The target was profilin, a small actin-binding protein. The site was a helical surface, formed by residues near both ends of its chain, where hydrophobic side chains lay among polar and charged ones.

Target sequence: MNQIQVLLHTALIDSGHIEKCGLLIRDTSEIKTTSVGYKLEQSDVDTLVNAFNQPTALRKKGLYFNEVYYTCIRADNESIYAKENNRGLILIKTKVYILFGTFNDRMNPAIAIEAIEKLGDYFKAKEQQ

The binder was a nanobody with this starting sequence: QVQLQESGGGLVQAGGSLRLSCTTSGFTSSIIYVSWFRQAPGEEREFVGRILDINGVTRYADSVKGRFTISRDNAKNTFYLQMNSLKTEDTAVYYCAAGALDRDDLYWGQGTQVTVSS

A model of the two together, with the target as the first chain:
């Protein structure tokens, strides 16, 4: 397990409120790392990386990710929250990365959002150094 | 370069306590967590615990949970391993290690010997 994967698990997965997560490189549309055992298709990577580039389409159409249509609930220049029933998808844009996480119907959305936003802020702070 | 130095090891009787220190220097802004490991003679290096830089969240191996506590000095570059209720099976060389954003490998300290006598 690489060091960023350790961070993702300890900060997000171990909270009990993030099911799957990952860190993607914005410039190259590549996977930096994901939570253990998560297989992410390139088309899904491209969807997440490009989500912030088309805000009108995002707000009207949502996101098709992992064969699920998520409805956009909240979006700004640096964060996206989308839902399908009781499942959710959260994206945070930093200078270098797209950080994302999912939650399921057994998880608390508010706790999930707070955890991933805090980790996003952490990466933004490291990028300033 | 990130550099790590352990201190505080020594000889202690079973049931006793000991606090190890890990001082970090160099590119410490790249550190995202510090872990403690231990290695007894003839054994593989064993994970003891970890503390995150972001929020101080800790995780422990089952063998030490409830007896060992990892902390940090918020104003300093020092991490601590407080070891209580020590057992002879805790005898090992203890290492601190840093995970960092700038590479895939851990940065390792030199280790400090802990010997628990009955």
């Amino acid at each position: 397990m690489n060091q960023i994967q350790v961070l993702l698990h300890t900060a997000l997965i171990d909270s009990g409120h993030i099911e799957k997560c990952g860190l993607l490189i914005r410039d190259t549309s590549e996977i930096k790392t994901t939570s253990v055992g998560y297989k992410l298709e390139q088309s899904d990577v491209d969807t997440l990386v490009n989500a912030f580039n088309q805000p009108t389409a995002l707000r009207k159409k949502g996101l098709y990710f992992n064969e699920v249509y998520y409805t956009c609930i909240r979006a700004d220049n640096e964060s996206i929250y989308a839902k399908e029933n009781n499942r959710g998808l959260i994206l945070i844009k930093t200078k270098v990365y797209i950080l994302f996480g999912t939650f399921n119907d057994r998880m608390n959305p508010a706790i999930a959002i707070e955890a991933i936003e805090k980790l996003g802020d952490y990466f933004k702070a490291k990028e300033q150094q | 370069q990130v550099q790590l130095q352990e201190s505080g090891g020594g000889l202690v009787q079973a049931g006793g306590s000991l606090r190890l220190s890990c001082t970090t220097s160099g590119f410490t802004s790249s550190i995202i967590y510090v872990s403690w490991f231990r290695q007894a003679p003839g054994e593989e290096r064993e994970f003891v615990g970890r503390i995150l830089d972001i929020n101080g969240v800790t995780r422990y191996a089952d063998s030490v949970k409830g007896r060992f506590t990892i902390s940090r000095d918020n104003a300093k570059n020092t991490f601590y391993l407080q070891m209580n209720s020590l057992k002879t099976e805790d005898t090992a060389v203890y290492y601190c290690a840093a995970g960092a954003l700038d590479r895939d490998d851990l940065y390792w300290g030199q280790g400090t010997q802990v010997t628990v006598s009955s």

All structures and outcomes here were computed, not measured. Residues are numbered sequentially along each chain, not by an antibody scheme.

Initially, the binder's CDR1 and CDR3 loops both reached target Gln3 and Lys126, while CDR2 covered the surface around target Leu7, Thr10 and Tyr122. Each mutant was built from and compared with the working design, the best so far.

## Mutant 1

Leucine went in place of Ile32 (CDR1), tryptophan of Val57 (CDR2), alanine of Gly99 and glutamate of Asp104 (both CDR3). Ile32 had rested against target Gln3, Leu7 and Tyr122, and Val57 had grazed target Thr10. Gly99 had brushed target Gln3, with which Asp104 made a backbone hydrogen bond.

Incorporating these replacements was predicted to reduce affinity greatly. No reliable binding arrangement emerged, leaving the cause unclear, and they were dropped.

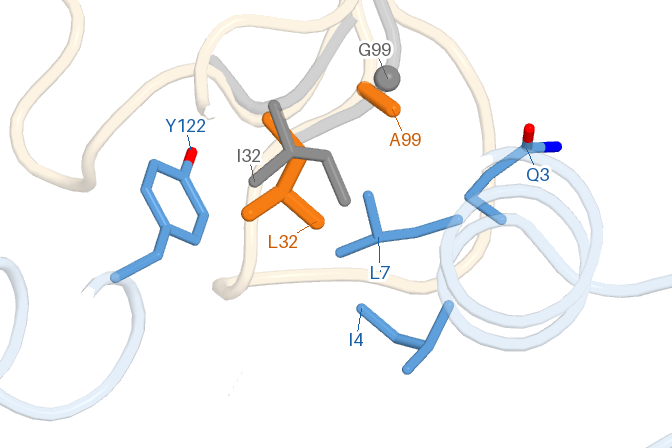
Leucine in place of Ile32 and alanine in place of Gly99 (old side chains gray, new orange), with target Gln3, Leu7 and Tyr122 in blue. These views use one predicted model apiece and draw its polar contacts as dashes; the discussion ignores those that don't recur across predictions.

## Mutant 2

Phenylalanine went in place of Ile54, a CDR2 residue that had leaned on target Lys118, Leu119 and Tyr122.

With it, the modelled complex was far tighter, and this became the working design. The ring kept those contacts and added target Leu7 and Ala11, probably filling the hydrophobic patch more completely. Binder Arg50 also settled against target Thr10. These gains apparently outweighed binder Asp53 losing its packing with target Tyr122 and its salt bridge to target Lys126.

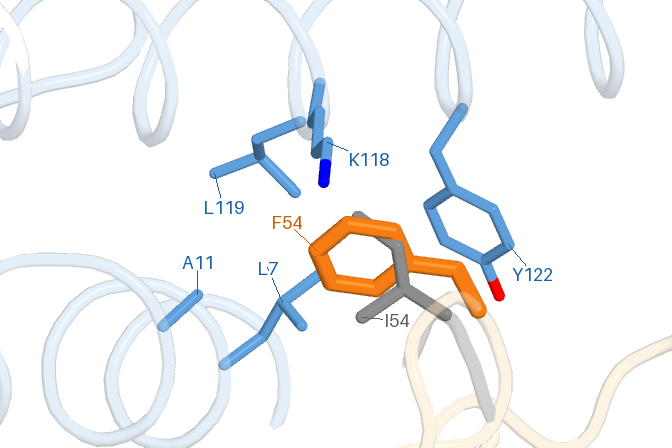
Phenylalanine in place of Ile54, with target Leu7, Ala11, Lys118, Leu119 and Tyr122.

## Mutant 3

Glycine went in place of Ser29 in CDR1, which had made a backbone hydrogen bond to target Lys126.

Predicted binding moved in neither direction, so serine stayed. The bond survived, presumably because it needed no side chain, and lost packing at binder Ile32 and Leu106 seemed to cost little.

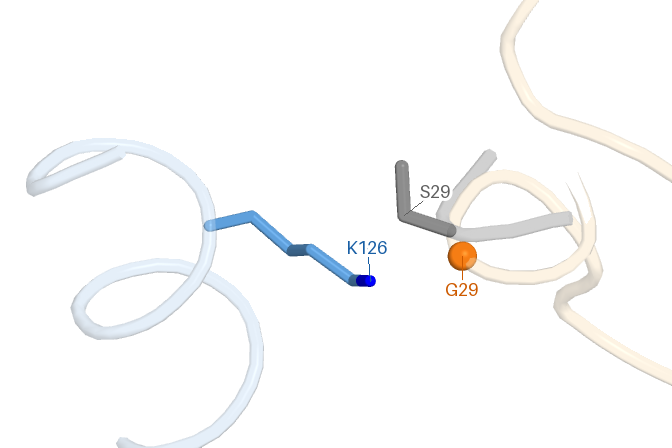
Glycine in place of Ser29, with target Lys126.

## Mutant 4

This mutant had leucine in place of Ile32, isoleucine of Phe54, and glycine of both Tyr33 and Asp105. Ile32 and Phe54 had shared target Leu7 and Tyr122, Tyr33 had covered target Gln3 and Val6, and Asp105 had skimmed that glutamine.

The predicted takeaway was much poorer binding, and the set was discarded. The binder shifted, with position 54 retaining only target Leu7 and Tyr122 and Gly33 offering a backbone hydrogen bond to target Gln3. Removing both rings plausibly hollowed out the interface.

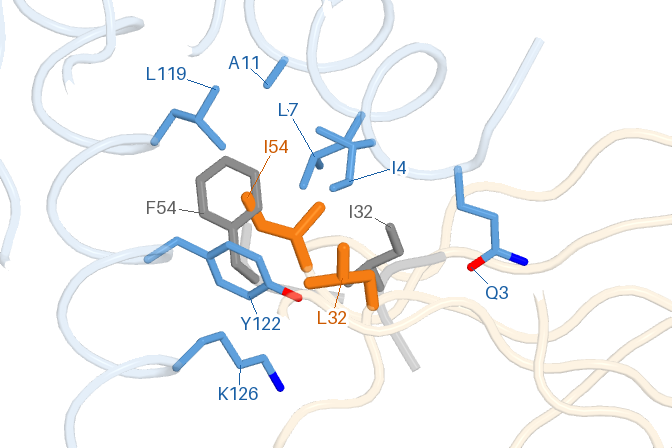
Leucine in place of Ile32 and isoleucine in place of Phe54, with target Ile4, Leu7, Tyr122 and Lys126.

## Mutant 5

Valine went in place of Ile32, leucine of Arg59, arginine of Leu101 and lysine of Asp104. Ile32 and Asp104 had contacted target Gln3, Arg59 (CDR2) had formed a salt bridge with target Asp14, and Leu101 (CDR3) had lain against target Ile4 and Lys126.

The computed verdict was a severely impaired binder, which was not kept. It docked differently, with Arg101 pairing with target Asp121 but lying near the like charge of target Lys118. Losing several anchors together may have undone the original fit.

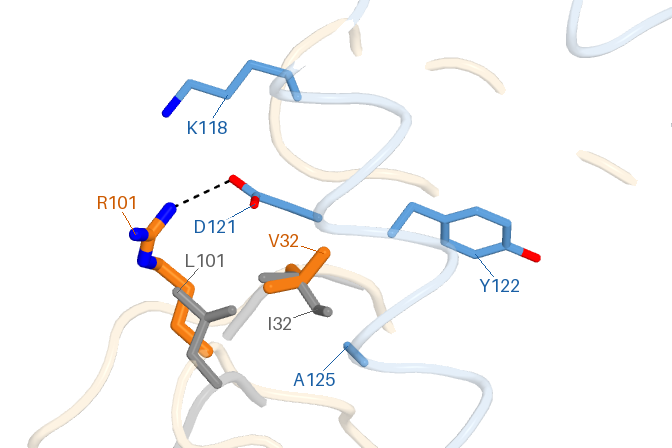
Valine in place of Ile32 and arginine in place of Leu101, with the old binder overlaid on the new pose beside target Lys118, Asp121 and Tyr122.

## Mutant 6

Glycine in place of Ser29, the backbone partner of target Lys126, was combined with aspartate in place of Asn55, a CDR2 residue without lasting target contact.

Incorporating the pair was predicted to reduce affinity, so neither stayed. Gly29 kept its bond, and Asp55 only grazed target Lys118. Since glycine alone had been neutral, aspartate was the likelier cause, though the contacts did not show why.

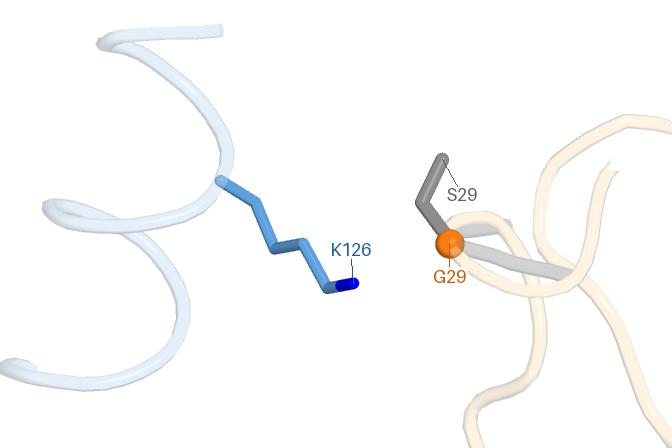
Glycine in place of Ser29, with target Lys126.

## Mutant 7

Leucine went in place of Ile32, lysine of Arg50, tyrosine of Leu101 and asparagine of Asp105. Arg50 in CDR2 had pressed against target Val6 and Thr10, hydrogen-bonding to the latter. The others had touched the target around Gln3 and Ile4.

When these were introduced, the modelled complex was far weaker, and they were abandoned. The binder could not be placed reliably. Lysine lacks arginine's broad hydrogen-bonding group, which may have contributed.

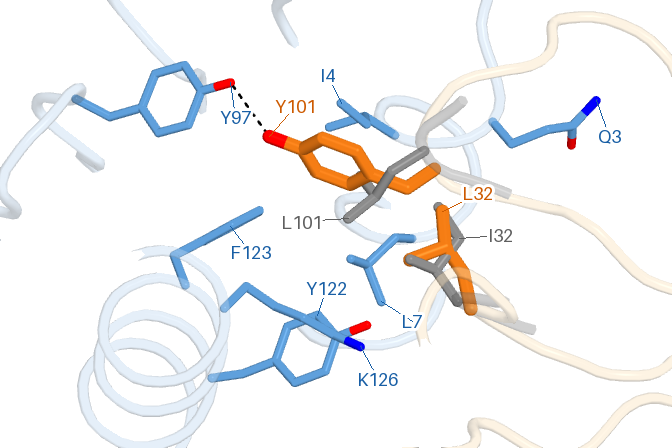
Leucine in place of Ile32 and tyrosine in place of Leu101, with target Gln3, Ile4, Tyr122 and Lys126.

## Mutant 8

Leucine alone went in place of Ile32, which had contacted target Gln3, Leu7 and Tyr122.

Predicted binding moved downward, so isoleucine stayed. Leu32 missed target Leu7, and binder Leu101 lost target Lys126, suggesting that leucine's different branching fitted these surroundings less well.

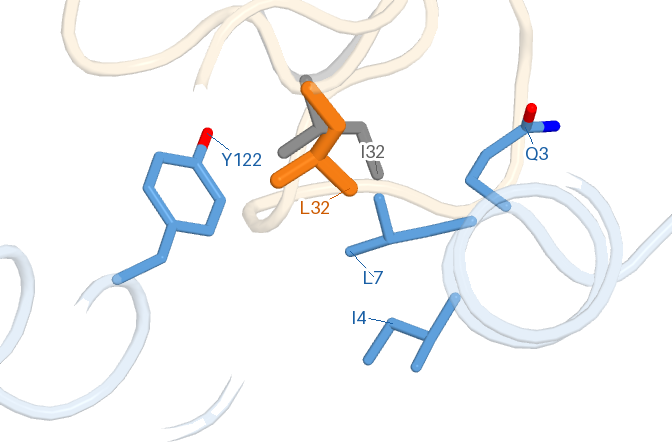
Leucine in place of Ile32, with target Gln3, Ile4, Leu7 and Tyr122.

## Mutant 9

Tyrosine went in place of Arg50, which had lain across target Val6 and hydrogen-bonded to target Thr10.

The takeaway was that predicted binding deteriorated sharply, and arginine was retained. No dependable complex emerged. A rigid ring probably could not reproduce arginine's combination of flexible reach and polar tip.

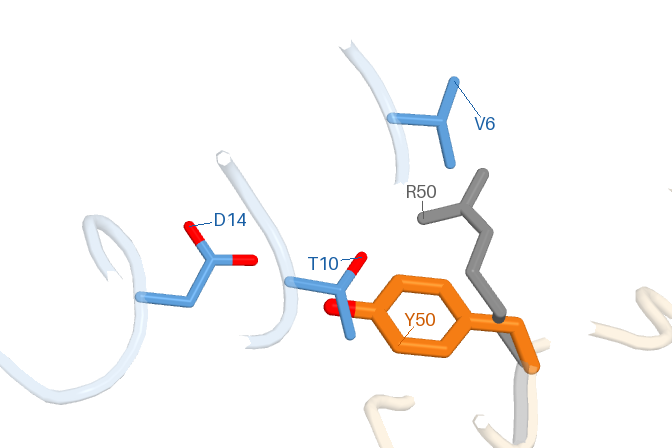
Tyrosine in place of Arg50, overlaid on the earlier design's pose, with target Val6, Thr10 and Asp14.

## Mutant 10

CDR1 received aspartate in place of Ser30, which had lacked a stable target contact, and phenylalanine in place of Tyr33, which had covered target Gln3 and Val6.

The computed verdict was an improved binder, and it became the working design. Phe33 preserved the ring's contacts, while Asp30 lightly touched target Lys126. Charge attraction or shedding the hydroxyl might have helped, but neither was tested alone.

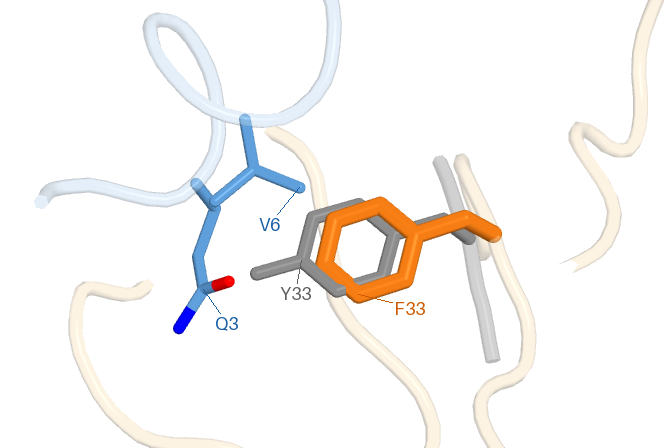
Phenylalanine in place of Tyr33, with target Gln3 and Val6.

## Mutant 11

Leucine again went in place of Ile32, which now rested on target Gln3 and Tyr122.

Incorporating it was predicted to leave affinity about the same, and it was not adopted. Leu32 added target Ile4 and Leu7, and binder Ile31 gained a backbone hydrogen bond to target Tyr122, without evident benefit. The contrast with mutant 8 suggested that leucine's effect depended on its neighbors.

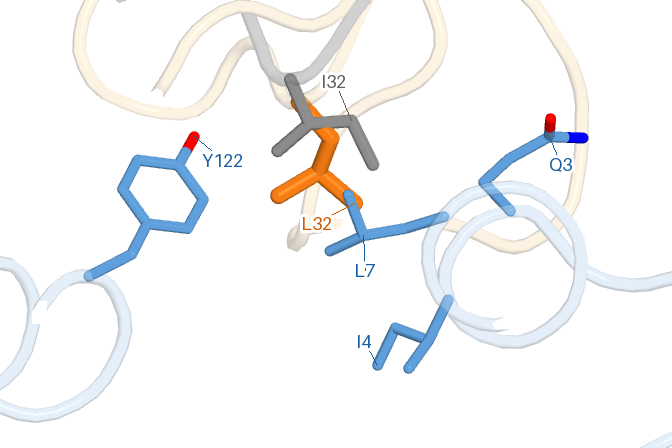
Leucine in place of Ile32, with target Gln3, Ile4, Leu7 and Tyr122.

## Mutant 12

Histidine went in place of both Ile31 and Arg103, lysine of Arg50 and proline of Leu101. Ile31 and Arg103 had brushed target Tyr122 and Gln3, respectively. Arg50 had held target Val6 and Thr10, and Leu101 target Ile4 and Lys126.

With these introduced, the modelled complex was much weaker, and none was kept. Its geometry was uncertain, but losing Arg50 or constraining CDR3 with proline could have contributed.

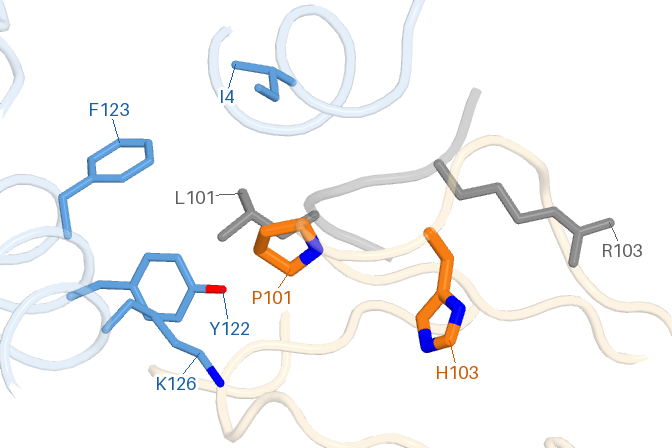
Proline in place of Leu101 and histidine in place of Arg103, overlaid on the earlier design's pose, with target Ile4, Tyr122, Phe123 and Lys126.

## Mutant 13

Glutamate went in place of Ile32, tyrosine of Arg59, leucine of Arg103 and serine of Asp104. Arg59 had paired with target Asp14. The others had touched target Gln3, with Ile32 also meeting target Tyr122.

Predicted binding fell steeply, and the working design stood. No trustworthy placement was found. Burying a charge at position 32 and breaking the salt bridge were plausible causes.

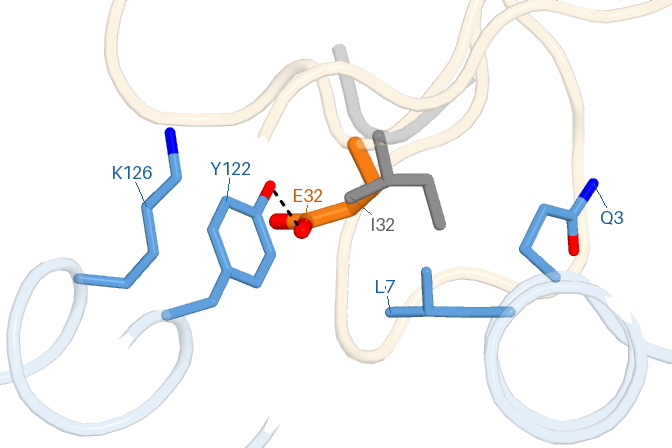
Glutamate in place of Ile32, with target Gln3, Leu7, Tyr122 and Lys126.

## Mutant 14

Tryptophan went in place of Phe54, threonine of Gly99, isoleucine of Leu101 and glutamine of Arg103. Phe54 had filled the hydrophobic patch, Leu101 had met target Ile4 and Lys126, and the others had skimmed target Gln3.

The takeaway was a large deterioration in predicted binding, and the set was dropped. The binder found no convincing position. Tryptophan may have been too bulky, though the CDR3 replacements could equally have been responsible.

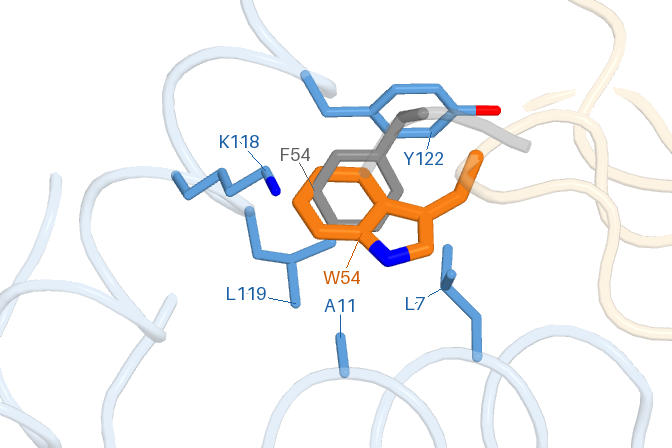
Tryptophan in place of Phe54, with target Leu7, Ala11, Lys118, Leu119 and Tyr122.

## Mutant 15

Leucine went in place of Ile32, glutamate of Asp102, aspartate of Arg103 and glycine of Asp105. Ile32 had rested on target Gln3 and Tyr122, Arg103 and Asp105 had grazed that glutamine, and Asp102 had lacked a consistent target partner.

The computed verdict was an improved binder, which became the working design. Leu32 added target Leu7, and Asp103 made a backbone hydrogen bond to target Gln3. Binder Asp30 gained a salt bridge to target Lys126 and a hydrogen bond to target Tyr122, while binder Ser29 and Asp104 lost their backbone bonds to the target. The loops apparently resettled together, so no single replacement earned the credit.

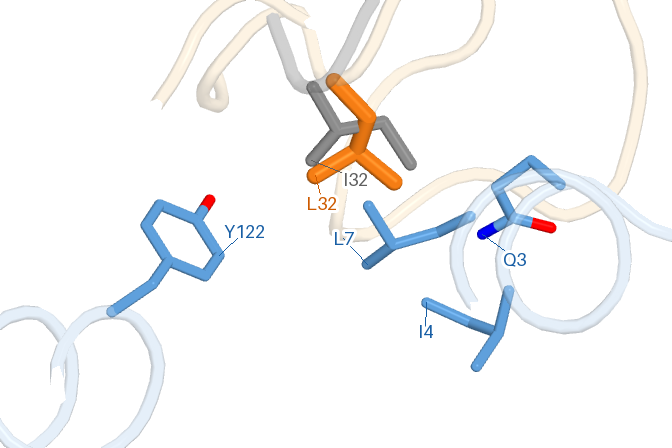
Leucine in place of Ile32, with target Gln3, Ile4, Leu7 and Tyr122.

## What the predictions favored

Mutant 15, which inherited the replacements of mutants 2 and 10, was the best overall and was predicted to bind far better than the start.

Final sequence: QVQLQESGGGLVQAGGSLRLSCTTSGFTSDILFVSWFRQAPGEEREFVGRILDFNGVTRYADSVKGRFTISRDNAKNTFYLQMNSLKTEDTAVYYCAAGALEDDGLYWGQGTQVTVSS

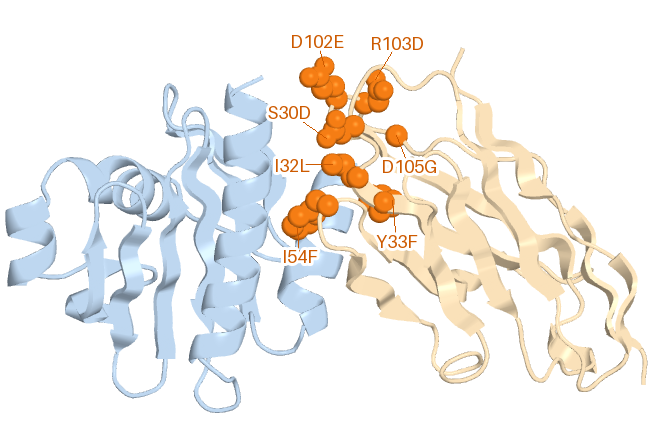
The final complex, with profilin pale blue, the binder pale orange and side chains differing from the start as orange spheres.

The predictions favored a hydrophobic center, most clearly phenylalanine at binder position 54 against target Leu7, Ala11, Leu119 and Tyr122. Around it sat binder Leu52, an aromatic ring at 33, and isoleucine or leucine at 32, depending on context.

At the edges, they favored binder Arg50 at target Thr10, binder Arg59 at target Asp14, binder Asp30 and Leu101 at target Lys126, and a CDR3 backbone able to hydrogen-bond with target Gln3.

They argued against tyrosine at binder position 50 and probably aspartate at 55. Glycine at 33, a charge at 32, lysine at 50, tryptophan at 54 and replacements at 59 or 101 also warranted caution, although these appeared only in combinations.